Scientist: The starting design is a nanobody against CheW, the purine-binding chemotaxis protein of a Syntrophomonadaceae bacterium.

Target sequence: MDNIQVVAFRLGESTFAVDIMKVKEILKTQPVTKLPVSDLSLLGVIKVRGKIVPVVDSRAKLGIENTDMTDNSRLLLVEKAGTTVGMLVDEVTEVMTINQEQIEKAEDIGVSIENTGCIVGVAKIEDKLMTFLDTDLLL

Starting design: EVQLVESGGGLVQPGGSLRLSCAASGGTISRFAVGWFRQAPGKEREFVAAIDSFLGVIAYADSVKGRFTISADNSKNTAYLQMNSLKPEDTAVYYCAKQYGLRWDDWGQGTLVTVSS

Predicted starting complex, target first:
Amino acid sequence: MDNIQVVAFRLGESTFAVDIMKVKEILKTQPVTKLPVSDLSLLGVIKVRGKIVPVVDSRAKLGIENTDMTDNSRLLLVEKAGTTVGMLVDEVTEVMTINQEQIEKAEDIGVSIENTGCIVGVAKIEDKLMTFLDTDLLL
Amino acid sequence: EVQLVESGGGLVQPGGSLRLSCAASGGTISRFAVGWFRQAPGKEREFVAAIDSFLGVIAYADSVKGRFTISADNSKNTAYLQMNSLKPEDTAVYYCAKQYGLRWDDWGQGTLVTVSS
Repeated sequence: MDNIQVVAFRLGESTFAVDIMKVKEILKTQPVTKLPVSDLSLLGVIKVRGKIVPVVDSRAKLGIENTDMTDNSRLLLVEKAGTTVGMLVDEVTEVMTINQEQIEKAEDIGVSIENTGCIVGVAKIEDKLMTFLDTDLLL
Repeated sequence: EVQLVESGGGLVQPGGSLRLSCAASGGTISRFAVGWFRQAPGKEREFVAAIDSFLGVIAYADSVKGRFTISADNSKNTAYLQMNSLKPEDTAVYYCAKQYGLRWDDWGQGTLVTVSS
């Protein structure tokens, strides 16, 4: 009934997912023009088809230890409040369809949700743990 | 690479309890999800429970909810599976593994749990 498509991706060794309807496109990484700002999660900007898109390090936003980018790194372009933001992720693993009823909501799960207020739920898909994020709350 | 070593298995009567340990080396347990799986003779390996202690995220198989509790002690780099109200159908070799992306890697060698009178 309430099937949704999600983009599954990795930050560090953990697997996360976001609703594909929030993702405008997925790009290979490109050189980021750094900005002189104090927010370490803001990597800078890139130009995509003539538009300036800010790039955010999703690992820094979640307090995950930063590692070097690899050829597997990707930029998820997501919509937030009418603008496009690029999320740097360590790997996009899969686009999959899930039933929303498989997602246990964060409020029903214990432990430390306050520290990651952008986590909306967790699903066990087959035998795999997947953490769902709200990109509006993350970014 | 991470090495995972299970311990704590044994023979126990129905209704009894056991605590399994999954000790990690070569990696930090708070940086990945640890999962417990089990395989009974003649059956496919099945998921039991998983924990990501950094994110505070836990999941259980329906067959063990309310009876089993997964936890982690980051200072000992060890995950635990507390198994209560054990039943004969819980008899299996129990394995722990590390989740990387959408797969489980670095499987331990397993520890045998036998529930029988």

Numbering runs sequentially along each chain, with no antibody scheme. How does the binder sit?

Colleague: All structures and binding effects here are computed, not measured. The binder's CDR3 reaches target R10, E13, T15, T93, E94 and the stretch from D127 to L129, while CDR2 meets target S14, F16, G63, V122 and L129. In CDR1, R31 forms a salt bridge with target E65 and F32 lies against target E13. The framework joins in: F37 and F47 rest on target D127, and K65 pairs with target E104.

Scientist: Binder Y100, in CDR3, hydrogen-bonds to target R10 and lies against both R10 and E13. Is binding predicted to rise after Y to E at position 100?

Colleague: No, it falls, and the complex has no dependable pose. Glutamate might pair with R10, but it probably suffers from sitting near E13 and losing the ring.

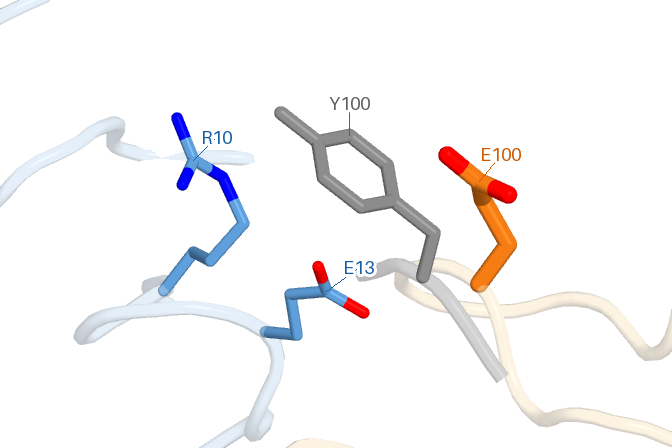
Y to E at position 100 beside target R10 and E13, with the old side chain gray, the new one orange and target residues blue, as in all the close-ups. Only one of the repeated predictions is pictured each time, with dashes for its possible hydrogen bonds; a bond that most other predictions lack is treated as absent in the text.

Scientist: In what direction, if any, would Y to T at position 100 move binding? That keeps a hydroxyl where tyrosine meets target R10 and E13.

Colleague: Downward in the prediction, again with an uncertain pose. Threonine is probably too short to reach R10 or cover the same surface.

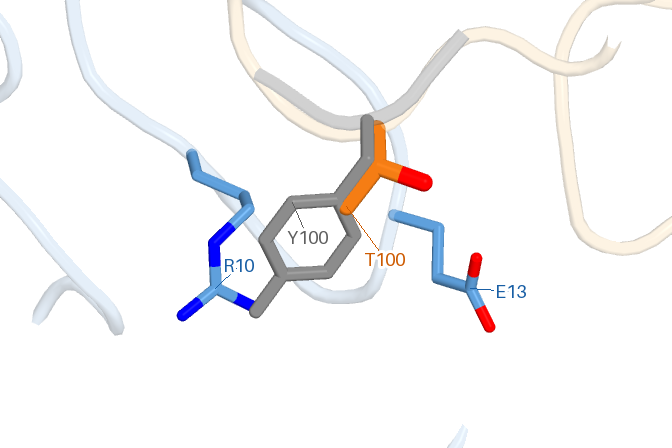
Y to T at position 100, with target R10 and E13.

Scientist: Binder L55, in CDR2, rests against target F16. Does L to Y at position 55 make a weaker binder?

Colleague: Yes, a weaker one is predicted, with no reliable placement. A larger, rigid ring with a polar tip may not fit where leucine does.

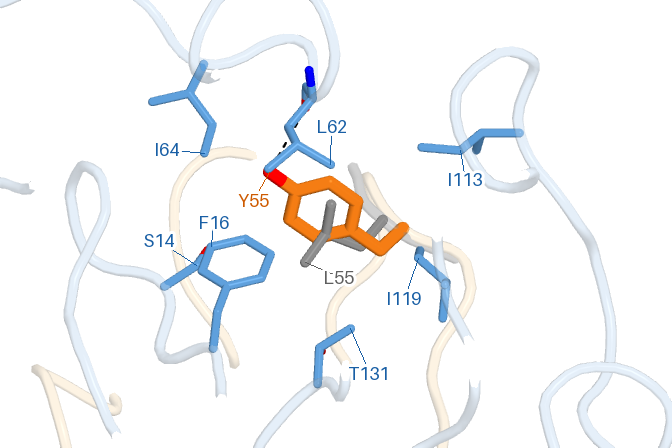
L to Y at position 55, with target residues including F16, I119 and T131.

Scientist: Binder F32 touches target E13. Claim: the design with F to R at position 32 and the current lead bind about equally. True or false?

Colleague: False; it is predicted to bind worse, and its pose is unsettled. Arginine looks complementary to E13, but binder K98 already pairs with that glutamate, so another positive charge may not repay the lost ring.

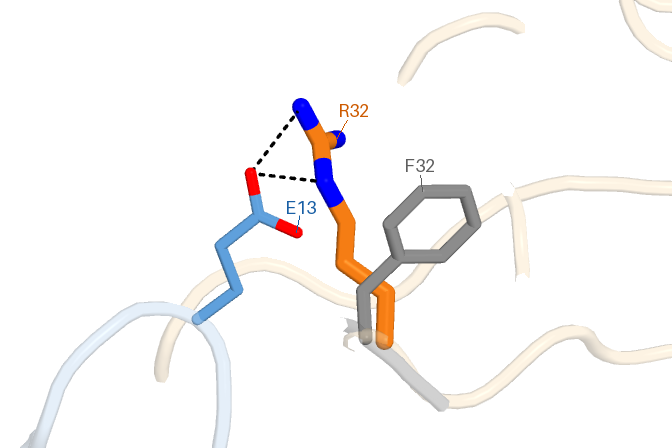
F to R at position 32, with target E13.

Scientist: Back to the tyrosine against target R10 and E13. Relative to the current lead, is Y to R at position 100 tighter or looser?

Colleague: Looser, as modelled, with no trustworthy pose. Arginine could be repelled by R10. Since acidic, basic and small polar replacements all lose, the aromatic ring probably matters here.

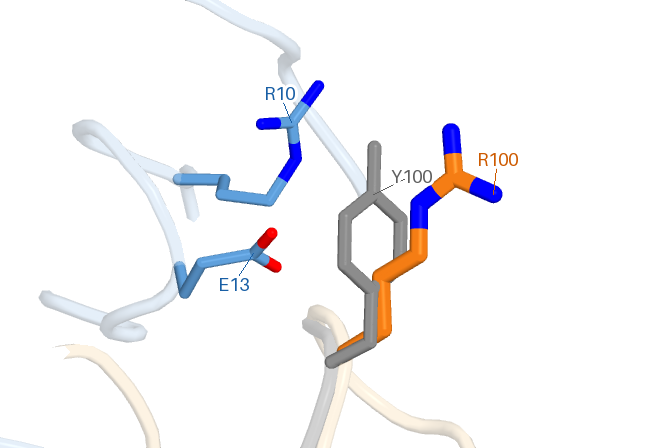
Y to R at position 100, with target R10 and E13.

Scientist: Binder I58, in CDR2, only grazes target I109. Does binding rise after I to V at position 58?

Colleague: No, predicted binding stays about flat. Valine just brushes target V122 instead, which suggests a peripheral position. The starting design remains the current lead.

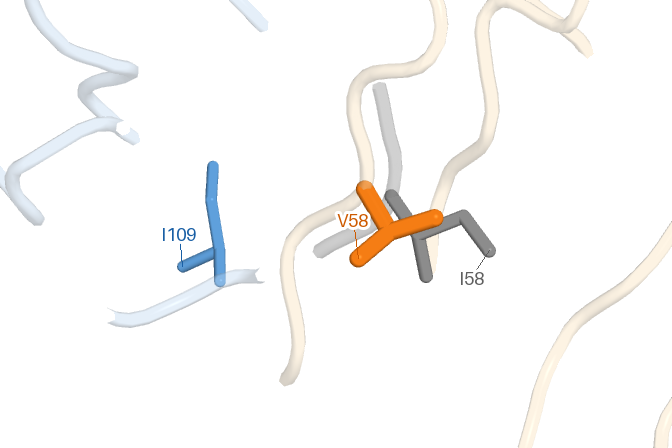
I to V at position 58, with target I109.

Scientist: Binder W104, in CDR3, lies against target D127 and hydrogen-bonds to its backbone. Which way, if any, would W to D at position 104 move binding?

Colleague: Downward, by prediction, and the binder cannot be placed with confidence. Aspartate gives up the ring and the hydrogen-bond donor, and probably brings a negative charge too near D127.

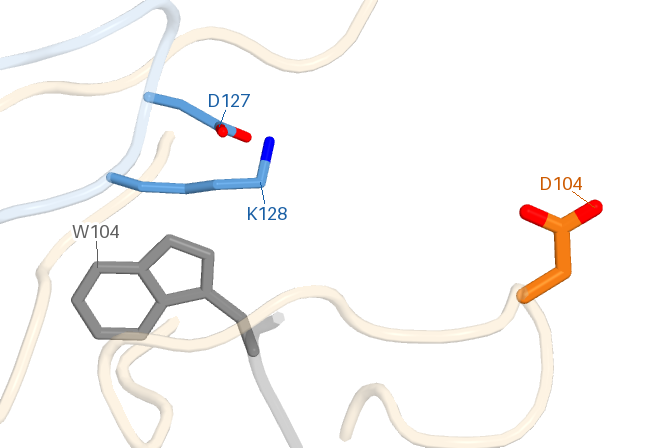
W to D at position 104, laid onto the earlier design's pose, with target D127 and K128.

Scientist: Binder K98, also in CDR3, makes that salt bridge with target E13. Would K to Y at position 98 weaken the binder?

Colleague: Yes, it is expected to be weaker, and no clear pose emerges. The likely cost is the lost charge pair, though tyrosine's bulk could also interfere.

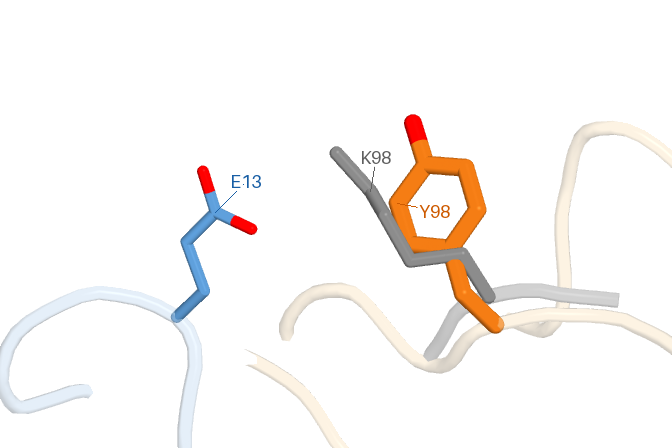
K to Y at position 98, with target E13.

Scientist: Take the tryptophan on target D127 again. True or false: W to Y at position 104 binds about as well as the current lead?

Colleague: False; it is predicted to bind better. Tyrosine keeps the packing and backbone hydrogen bond at D127 and also contacts target K128. The slimmer ring may settle more closely against this stretch. This design becomes the current lead.

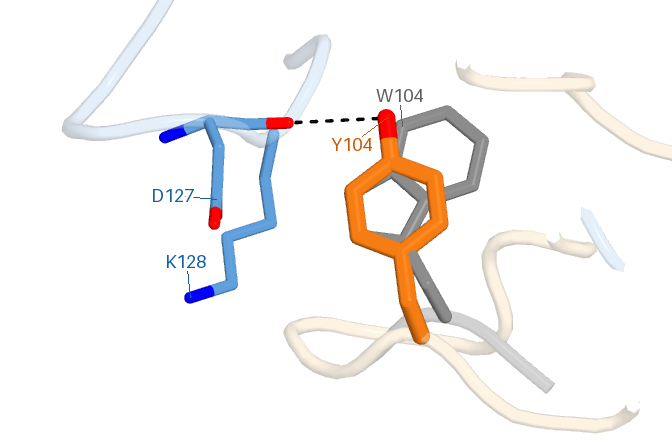
W to Y at position 104, with target D127 and K128.

Scientist: In that lead, binder Q99 in CDR3 touches target K128 and L129 and hydrogen-bonds to the L129 backbone. Is Q to T at position 99 tighter or looser?

Colleague: Far looser in the prediction, with no credible pose. Threonine probably cannot span the distance to that backbone, and its branching may disturb the loop.

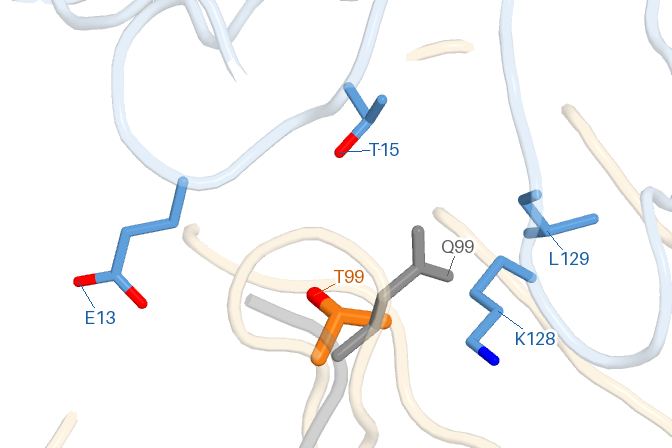
Q to T at position 99, laid onto the earlier design's pose, with target E13, T15, K128 and L129.

Scientist: Binder F54, in CDR2, now sits against target G63 and I64. Does binding rise after F to N at position 54?

Colleague: Yes, predicted binding rises. Asparagine trades that packing for a hydrogen bond to the backbone of target L62, and a small amide may suit exposed backbone better than a nonpolar ring does. Elsewhere, binder G101 gains a backbone-to-backbone hydrogen bond with target E13. The current lead now carries both Y104 and N54.

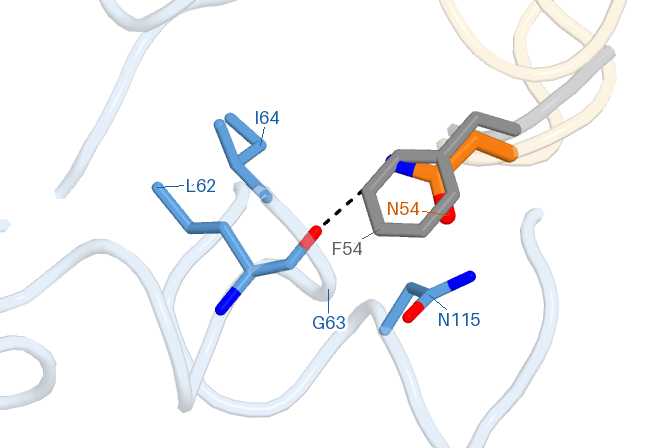
F to N at position 54, with target L62, G63, I64 and N115.

Scientist: Binder V57, in CDR2, contacts target V122. In which direction, if any, would V to A at position 57 shift binding?

Colleague: Neither; the prediction roughly stays put, and the lead keeps its valine. Alanine still touches V122, so a small nonpolar group seems sufficient. The new bond between binder G101 and target E13 disappears, which suggests it contributes little.

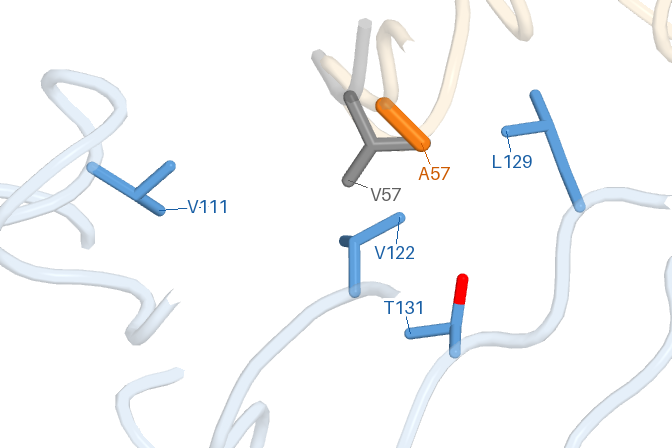
V to A at position 57, with target V111, V122, L129 and T131.

Scientist: Binder L102, in CDR3, lies against target T15, T93 and E94. Does L to W at position 102 make a weaker binder?

Colleague: Not weaker; it is predicted to be far stronger. Tryptophan keeps T15 and T93, leaves E94, and reaches target M96, I125, E126, K128 and M130, with a hydrogen bond to E126. Its broad indole appears to fill a largely nonpolar pocket that leucine underuses, while offering an NH to the polar rim. W102 joins the current lead.

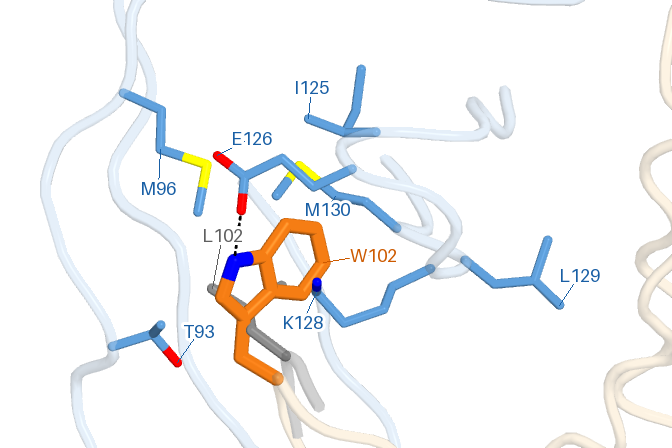
L to W at position 102, with target residues including M96, I125, E126 and M130.

Scientist: Binder Y104 still touches target D127 and K128 and bonds to the D127 backbone. Claim: Y to R at position 104 leaves binding about equal to the current lead's. True or false?

Colleague: False; predicted binding is far worse, and the pose becomes unreliable. Arginine might attract D127, but K128 is next door. With aspartate also losing here, the site seems to prefer a neutral ring that can donate a hydrogen bond.

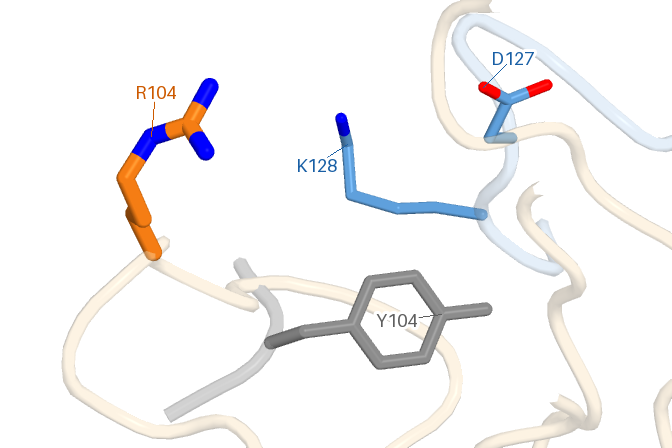
Y to R at position 104, laid onto the earlier design's pose, with target D127 and K128.

Scientist: Binder L55 now nestles against target F16, I119 and T131. Is L to R at position 55 tighter or looser than the current lead?

Colleague: Far looser, as computed. Arginine still touches F16 and hydrogen-bonds to target S14 and the L62 backbone, but it loses I119 and T131. Binder N54 also loses its own bond to L62, and binder W102 no longer packs against target E126. The new bonds probably cannot pay for putting a charge in a nonpolar patch. Given the tyrosine result too, leucine's compact, greasy shape seems to be what fits.

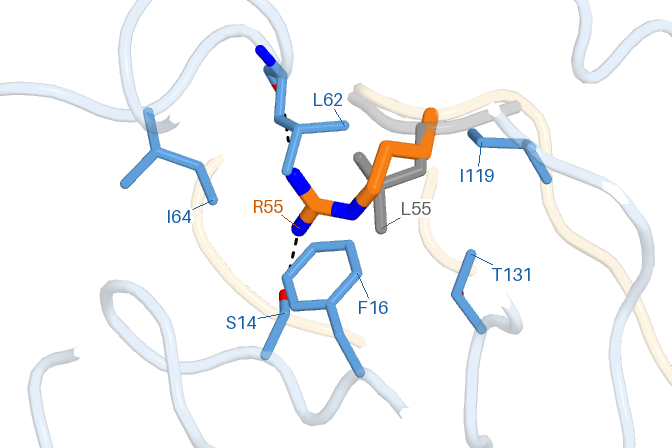
L to R at position 55, with target residues including S14, F16, L62, I119 and T131.

Scientist: Which design is best overall?

Colleague: The one with three mutations: W to Y at position 104, F to N at position 54 and L to W at position 102. It is predicted to bind far better than the start, with a confidently modelled interface.

Final design: EVQLVESGGGLVQPGGSLRLSCAASGGTISRFAVGWFRQAPGKEREFVAAIDSNLGVIAYADSVKGRFTISADNSKNTAYLQMNSLKPEDTAVYYCAKQYGWRYDDWGQGTLVTVSS

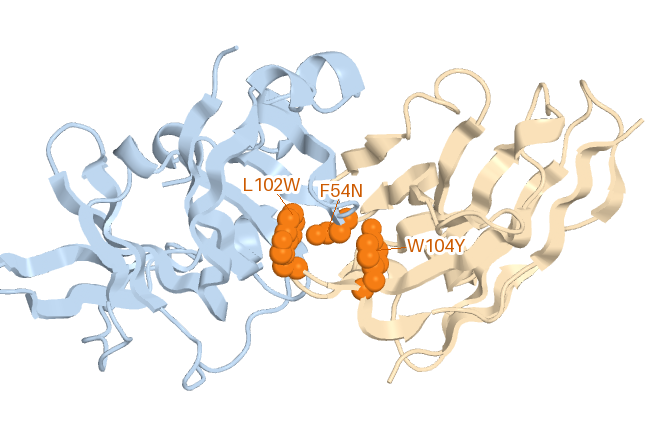
The whole final complex, with the target pale blue, the binder pale orange and the side chains that differ from the start as orange spheres.

Scientist: So what does this target want from a binder?

Colleague: The predictions favor an interface carried by CDR3, with tryptophan at binder position 102 filling the pocket by target M96, I125 and M130. They favor tyrosine at 100 against target R10 and E13, and at 104 against target D127 and K128. Lysine at 98 supplies the charge partner for target E13, and glutamine at 99 the reach to the target's L129 backbone.

Outside CDR3, they favor a small amide at 54 for the backbone of target L62, leucine at 55 on target F16, and phenylalanine over arginine at 32. Positions 57 and 58 tolerate slightly smaller nonpolar side chains without predicted gain.

The mutations to avoid are those that shorten 99 or 100, remove the charge at 98, or put a large polar side chain at 55. Trading a ring for a charge at 32, 100 or 104 is disfavored too, even when an opposite charge on the target lies close by.